# A minibinder at the surface of a teleost Nudix hydrolase

The target was a Nudix hydrolase domain-containing protein from Teleostei.

Target sequence: MDGIKATIKNNLKLFEMGNTFSDLPELPKASVLIPLLMKSGEMHVLMTVRSLELRSSAGMICFPGGKYDPIDRNEIDTALRESEEEIGLAPDQVEVVCRLPPIINKSGILVTPVVAFIDDSFKAQPNPAEKLSVVEQKEGNALQVLRVREVEKDTVLF

Starting binder sequence: QLLDFSDVTIQLIAEVLAAIFYPPGGKPKEVEAELTDDDGNKIIFEISDDGEPEIEEDDDDNTTTYKFNAKKLLKNLPLYRLQ

Backbone model:
């Protein structure tokens, strides 16, 4: 198990956004968290999924995240602050791996992906102090897990 | 508050899967990821080292499959990418 996690980290870090891109465009900035979970030797990706009653399943998956705020020291701070607010993920439950190079979305926002491992004990819950239950009902969002497996040609699954 | 970055989410999933499973110099493997919602609708990601990117919809199964070429994804990953 730990060897698989170490391999994932090493592979991701080959693409880490480092100091080689010091001149980022002056655009509005955001970060998203890409939360990885390891369960029973399988990698999972935590995300939100809106109801598919709207007939656009592709447009309904999201990562937690949000826009930069001046209190954030870096893109990682943005991702962690917004994830705690949105899904109750505490920063001490997050093991950050790296930032990946940003992508500019349709609205012209520079979005930095932050990849991290999430503690197995995490359970997504609304923040009671903010009473976000109305938002959950309104959005129809559900936390779902993307299950990842390697598939070899002509191999029968167990 | 969940903000809607859904326009980049598919691309980011594909890039992360490719970076993890198709590192430079490694042995390529086909990777499949599946998300099924509570209503039984499915989104499938297939990452391989051949073929062209495409989207397949199967109305009978309520399934959408995104196919990606890992080498094409990783070739552009170190750069700014427009949606």
């Amino acid at each position: 198990m730990d060897g698989i996690k170490a391999t994932i980290k090493n592979n991701l870090k080959l693409f880490e956004m480092g100091n080689t891109f010091s001149d980022l465009p002056e655009l509005p900035k955001a970060s998203v968290l890409i939360p990885l979970l390891m369960k029973s030797g399988e990698m999972h990706v935590l995300m939100t999924v809106r109801s598919l009653e709207l007939r656009s399943s592709a447009g309904m998956i999201c990562f937690p995240g949000g826009k930069y705020d001046p209190i954030d020291r870096n893109e990682i701070d943005t991702a962690l602050r917004e994830s705690e607010e949105e899904i109750g993920l505490a920063p001490d439950q997050v093991e950050v791996v790296c930032r990946l190079p940003p992508i500019i979305n349709k609205s012209g926002i520079l979005v930095t992906p932050v990849v991290a491992f999430i503690d197995d004990s995490f359970k997504a819950q609304p923040n009671p102090a903010e009473k976000l239950s109305v938002v959950e009902q309104k959005e129809g969002n559900a936390l779902q897990v993307l299950r990842v497996r390697e598939v070899e040609k002509d191999t029968v699954l167990f | 508050q969940l903000l809607d970055f859904s326009d980049v989410t598919i691309q980011l999933i594909a890039e992360v899967l490719a970076a993890i499973f198709y590192p430079p110099g490694g042995k390529p493997k086909e990777v499949e990821a599946e998300l099924t919602d509570d209503d039984g609708n499915k989104i499938i990601f297939e990452i391989s080292d051949d073929g062209e990117p495409e989207i397949e919809e199967d109305d009978d199964d309520n399934t959408t499959t995104y196919k990606f070429n890992a080498k094409k994804l990783l070739k552009n990953l170190p750069l700014y990418r427009l949606q």

All structures and effects on binding were predicted by computer rather than measured.

## The binder's strands and second helix

The first mutant combined Asp37→Asn, Thr65→Val and Ala70→Tyr. Of these binder residues, only Asp37 reached the target, grazing Leu52 and Gln144. The mutant came out behind the starting design, which remained the reference. Asn37 still brushed target Gln144 and the other two made no lasting contact, leaving the result unexplained.

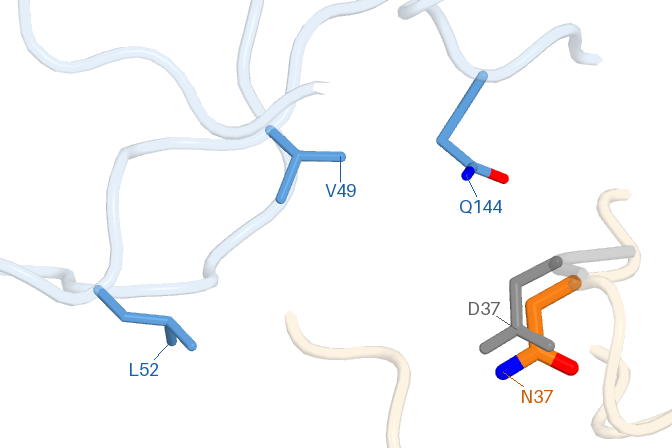
Asp37→Asn near target Val49, Leu52 and Gln144, with the old side chain gray, the new one orange and target residues blue. The close-ups each come from a single predicted structure, whose polar contacts are dashed; the text follows the consensus of the predictions, so the two can differ.

Gln11→Asn, Glu32→Asn and Leu74→Phe altered residues that had, respectively, touched target Ile103, formed a salt bridge with target Arg149 and rested on target Phe15. Together they were predicted to diminish binding. The binder shifted, Asn11 hardly reached target Ile103, and Asn32 kept a backbone hydrogen bond but lost the salt bridge. Shortening one side chain and neutralizing another may both have contributed.

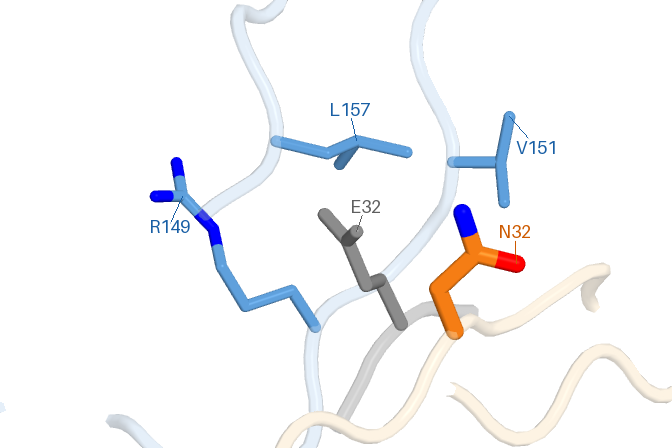
Glu32→Asn beside target Arg149, Val151 and Leu157.

## The N-terminal loop and first helix

Next came Phe5→Trp, Thr9→Val and Leu77→Val. Phe5 had lain against target Ala30, Val32, Gly66 and Val111, Thr9 had hydrogen-bonded to the backbone of target Ile61, and Leu77 had touched target Phe15. This mutant was predicted to bind more weakly. Trp5 kept the same neighbors, but Val9 lacked the hydroxyl for that bond and Val77 fell short of the target, both plausible costs.

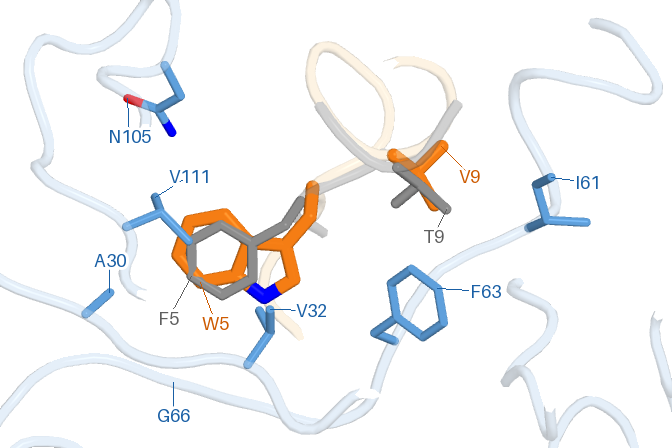
Phe5→Trp and Thr9→Val among target Ala30, Val32, Ile61, Phe63 and Val111.

Phe5→Leu was tried with Ile20→Leu and Val31→Asp. Ile20 had nestled against target Ile8, Leu12 and Met43, while strand residue Val31 skimmed target Val148 and Arg149. The set was predicted to destabilize the complex greatly. In a shifted pose, Leu5 exchanged some neighbors and Leu20 lost target Leu12 and a backbone hydrogen bond to target Asn11. Asp31 bonded to the backbone of target Val151, but aspartate suits strands poorly and may have strained the fold.

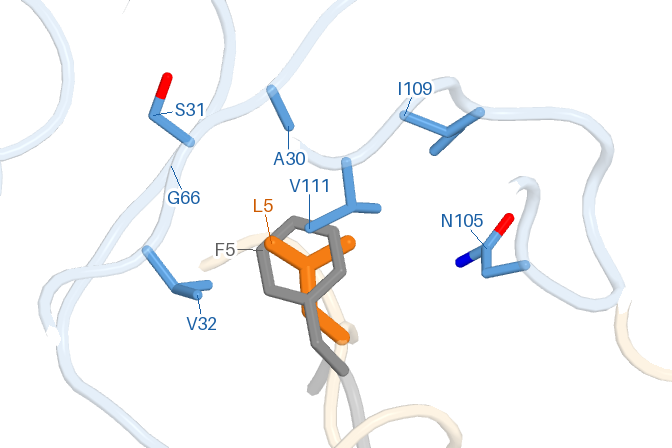
Phe5→Leu near target Ala30, Val32, Ile109 and Val111.

Phe5→Ile was accompanied by Ala19→Met, at a helix position touching target Phe15, and Arg81→Ile, at a loop position with no stable contact. The mutant came out ahead in the prediction and became the reference. The binder moved: Ile5 now lay on target Ile61, Met19 spanned target Leu12, Phe15 and Leu100, and Ile81 met target Ile104. Binder Asp7 also gained a salt bridge to target Lys106. Wider burial of nonpolar surface probably helped, though no mutation could be credited alone.

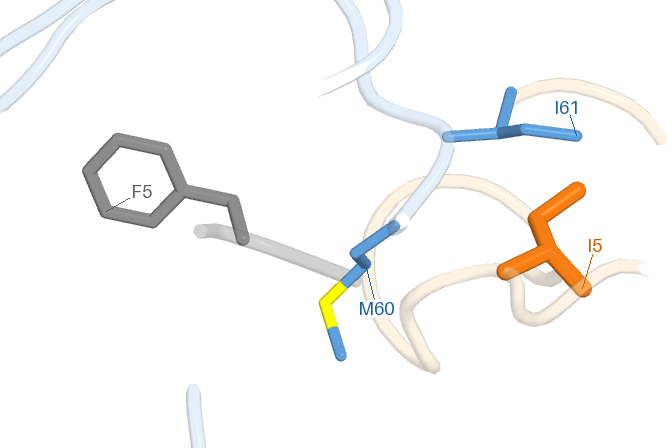
Phe5→Ile beside target Met60 and Ile61, with the old binder laid onto the new pose.

## The C-terminal loop and flanking contacts

Pro78→Gln, Tyr80→Trp and Ile81→Phe changed residues that had touched target Pro101, Ile103 and Ile104, respectively. The prediction placed this mutant behind the reference. Gln78 lost contact, Trp80 gave up Tyr80's backbone hydrogen bonding with target Ile104, and Phe81 moved to target Phe21 and Pro101. The larger rings may have pulled the loop off the target strand.

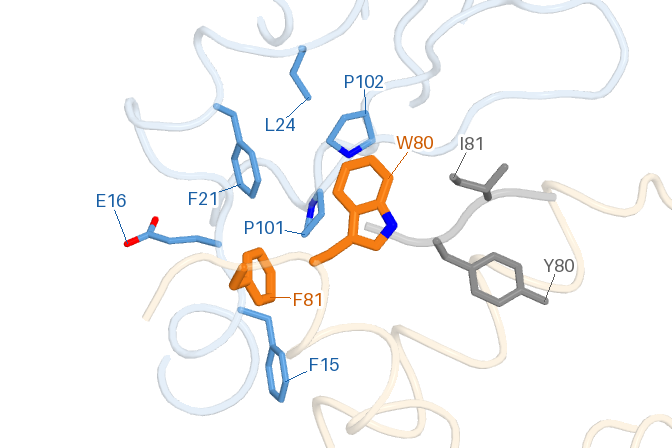
Tyr80→Trp and Ile81→Phe near target Phe21, Leu24, Pro101 and Pro102, with the old binder laid onto the new pose.

Asp4→Lys, Met19→Leu and Glu30→Asn followed. Asp4 had touched target Met60 and paired with the Ile61 backbone, Met19 had covered the patch around target Phe15, and Glu30 had paired with the backbone of target Val151. Predicted binding was essentially unchanged, and the reference stood. All these contacts survived, probably because leucine is nonpolar like methionine and backbone bonds need no particular side chain.

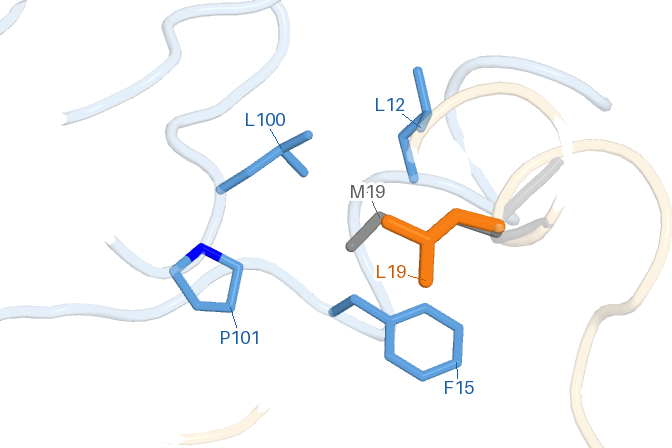
Met19→Leu against target Leu12, Phe15, Leu100 and Pro101.

Phe21→Tyr and Leu79→Ile modified a binder ring lying on target Val148 and Glu150 and a side chain touching target Pro102 and Ile104. The mutant drew level in the prediction and was not kept. Tyr21 retained its partners, while Ile79 traded target Pro102 for Leu24, apparently an even exchange.

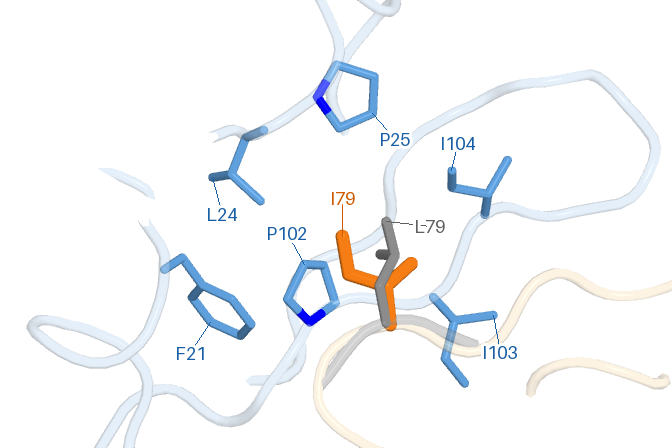
Leu79→Ile among target Leu24, Pro102, Ile103 and Ile104.

## The center of the interface

Leu12→Asp and Val16→Ala lay on the binder's first helix. Leu12 had sat among target Ile34, Phe63, Ile103 and Pro113, and Val16 also touched target Ile34. Binding was predicted to be far weaker. The binder adopted a different pose, with Asp12 retaining only target Ile103 and Ala16 scarcely reaching the surface. A carboxylate is costly to bury among nonpolar groups, and alanine probably left space unfilled.

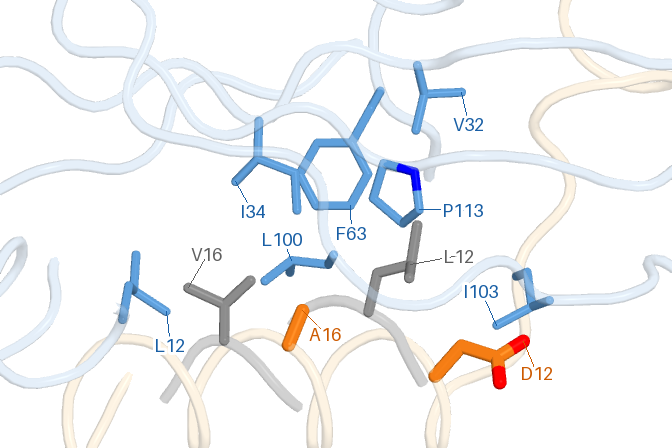
Leu12→Asp and Val16→Ala facing target Ile34, Phe63, Leu100, Ile103 and Pro113.

Leu35→Ile and Asp37→Ser concerned the binder's first strand, where Leu35 touched target Met47, Ile61 and Gln144 through Leu146, and Asp37 grazed target Gln144. The predicted complex was about as stable as before, so the reference stayed. Ile35 kept part of that packing and Ser37 made no contact, suggesting some tolerance here.

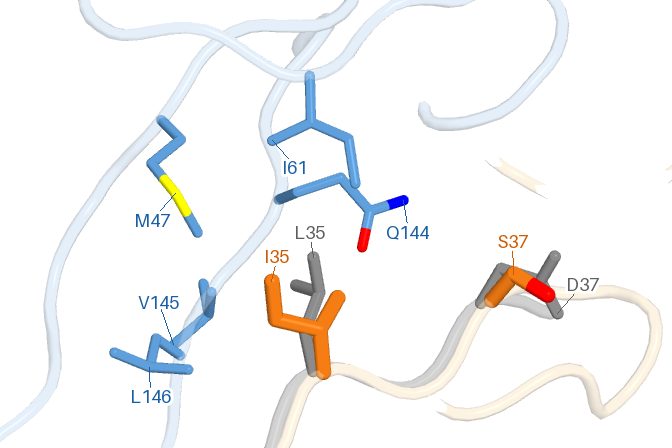
Leu35→Ile and Asp37→Ser near target Met47, Ile61, Gln144 and Leu146.

Asp4→Lys returned with Ile13→Thr. Asp4 had lain along target Met60 and Ile61, and helix residue Ile13 against target Met47, Phe63 and Leu146. The pair was predicted to boost binding and was carried forward as the new reference. Lys4 preserved the old contacts, and Thr13 kept only target Met47. Nearby, binder Thr9 gained packing with target Met47 and a hydrogen bond to the backbone of target Phe63. The smaller residue 13 may have let the helix settle differently, although neither mutation was tested alone.

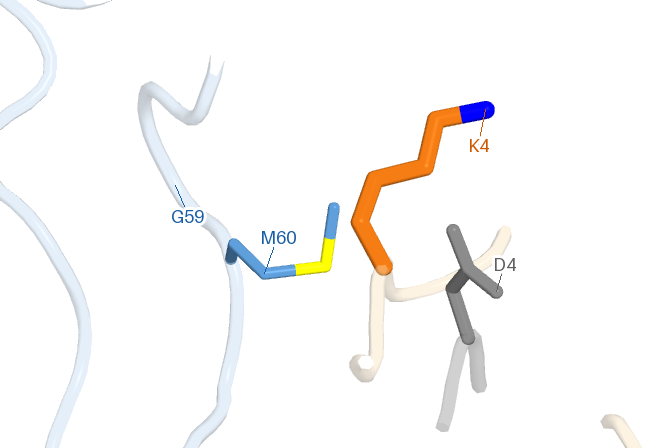
Asp4→Lys beside target Gly59 and Met60.

## The binder's first strand and neighboring loops

Ala33→Val, Asp37→Asn and Ile81→Leu were then combined. In the new reference, only Ile81 of these held a steady contact, with target Ile104. The mutant came out far behind in the prediction. Val33 reached target Leu146, but Leu81 lost its contact and binder Thr9 lost its hydrogen bond to target Phe63. Those losses may have outweighed the added packing.

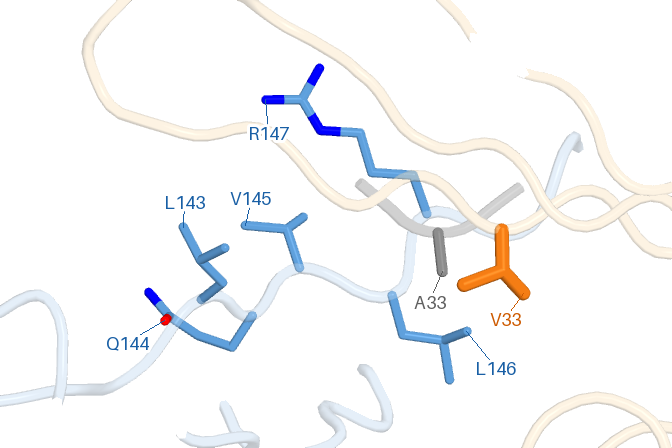
Ala33→Val near target Val145, Leu146 and Arg147.

Glu30→Gln and Ala33→Arg replaced a glutamate that now formed a salt bridge with target Lys153 and an alanine with no stable partner. They were predicted to destabilize the complex severely. The pose shifted and neither new residue engaged the target. The lost charge pair, the bulk of arginine, or both could have been responsible.

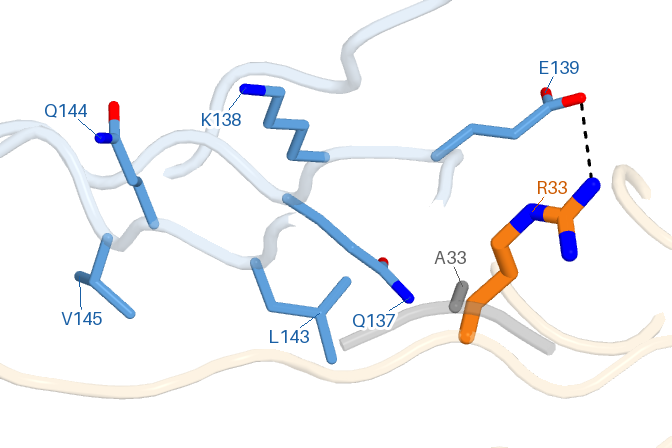
Ala33→Arg near target Gln137, Lys138, Glu139 and Gln144.

Ala33→Leu and Asp37→Tyr enlarged two residues that lacked steady target contacts. Predicted binding diminished sharply. Leu33 packed against target Leu146, Arg147 and Val148 while Tyr37 found no partner, so the contacts did not explain the decline. Every enlargement of Ala33 had accompanied a large predicted loss, hinting that a small residue suited this position, though other mutations were always present.

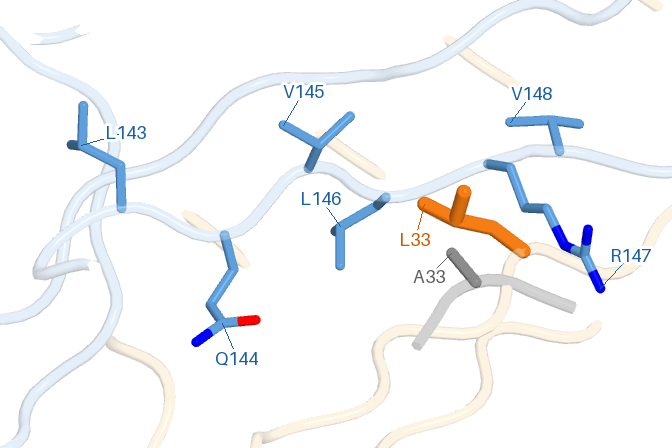
Ala33→Leu beside target Leu146, Arg147 and Val148.

Thr36→Val, Leu79→Ile and Tyr80→Arg came next. Thr36 had no regular partner, Leu79 touched target Pro102 and Ile104, and Tyr80 lay on target Ile103 while pairing with the Ile104 backbone. The prediction showed no clear difference, and the reference was retained. Ile79 lost contact, but Arg80 preserved tyrosine's interactions and added hydrogen bonds to the backbone of target Pro101 and Pro102, perhaps in compensation.

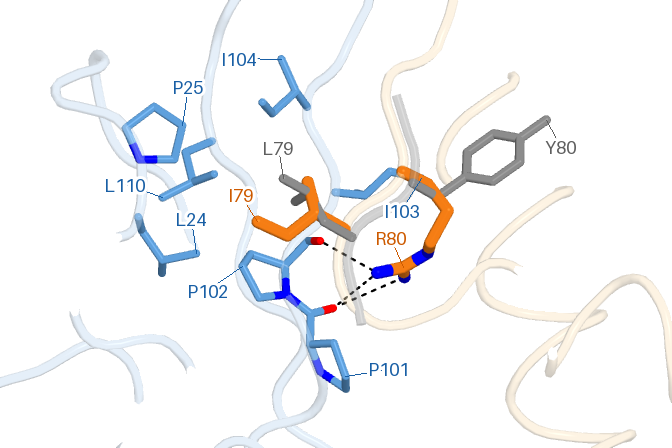
Tyr80→Arg and Leu79→Ile near target Pro101, Pro102, Ile103 and Ile104.

Glu32→Lys, Asp37→Glu and Asp38→Leu affected peripheral residues, of which only Glu32 brushed the target, at Arg147. This mutant was predicted to bind more weakly. Lys32 made backbone contact with target Arg149 and touched target Val151, but binder Thr9 lost its bond to target Phe63. Placing a positive charge near the target's arginines may also have been unfavorable.

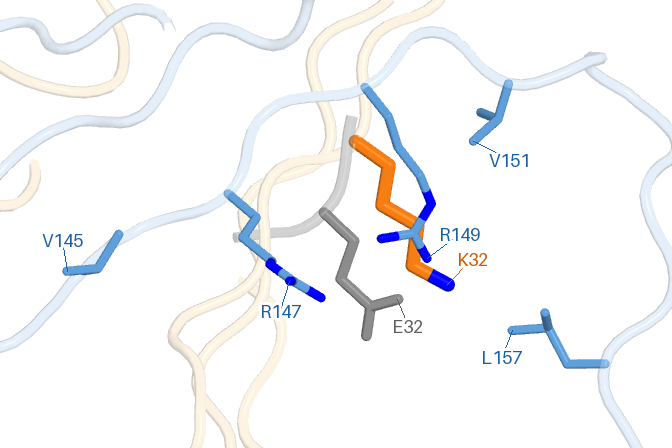
Glu32→Lys near target Arg147, Arg149 and Val151.

Leu17→Arg, Leu35→Lys and Tyr80→Arg introduced positive charges where the binder had grazed target Met43, touched target Ile61 and lain along target Ile103 and Ile104, respectively. The mutant finished far behind in the prediction. The pose shifted, Arg17 made no lasting contact, Lys35 left target Ile61, and Thr9 again lost its hydrogen bond. Because Arg80 had been tolerated earlier and formed the same contacts here, charging one or both leucine positions was the likelier cause.

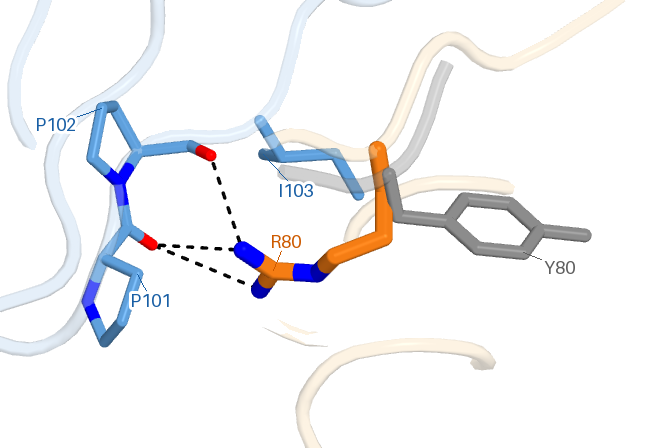
Tyr80→Arg beside target Pro101, Pro102 and Ile103.

## The interface as a whole

The best design carried Asp4→Lys, Phe5→Ile, Ile13→Thr, Ala19→Met and Arg81→Ile. It was predicted to bind far more tightly than the starting design, with a confidently modelled interface.

Final binder sequence: QLLKISDVTIQLTAEVLAMIFYPPGGKPKEVEAELTDDDGNKIIFEISDDGEPEIEEDDDDNTTTYKFNAKKLLKNLPLYILQ

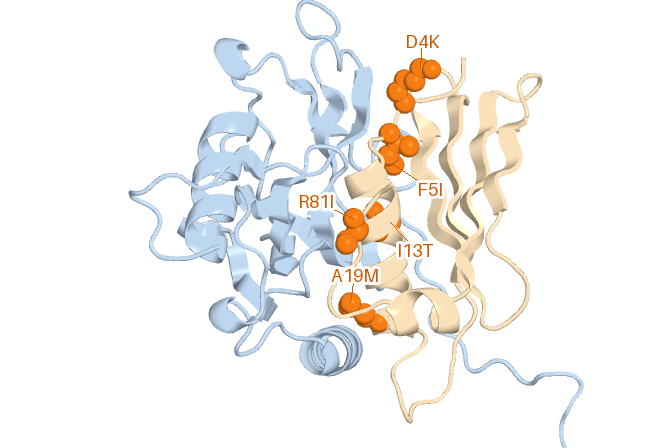
The final complex, with the target pale blue, the binder pale orange and side chains that differ from the start shown as orange spheres.

The predictions favored a mostly nonpolar helix face: binder Leu12 on target Ile103 and Pro113, Val16 on target Ile34, and Met19 or leucine with Ile20 on the patch around target Leu12 and Phe15. Threonines at binder positions 9 and 13 suited target Met47, with Thr9 also bonding to the target backbone.

On either side, they favored loops paired with the backbone of target Ile61 and Ile104, supported by isoleucines at binder positions 5 and 81. Binder position 80 accepted tyrosine or arginine, and Asp7 and Glu30 complemented target Lys106 and Lys153.

They disfavored mutants that put charges at binder positions 12, 17 or 35, enlarged Ala33, crowded the C-terminal loop with larger rings or removed Thr9's hydrogen bond. Since mutations always came in groups, each of these preferences remained an inference.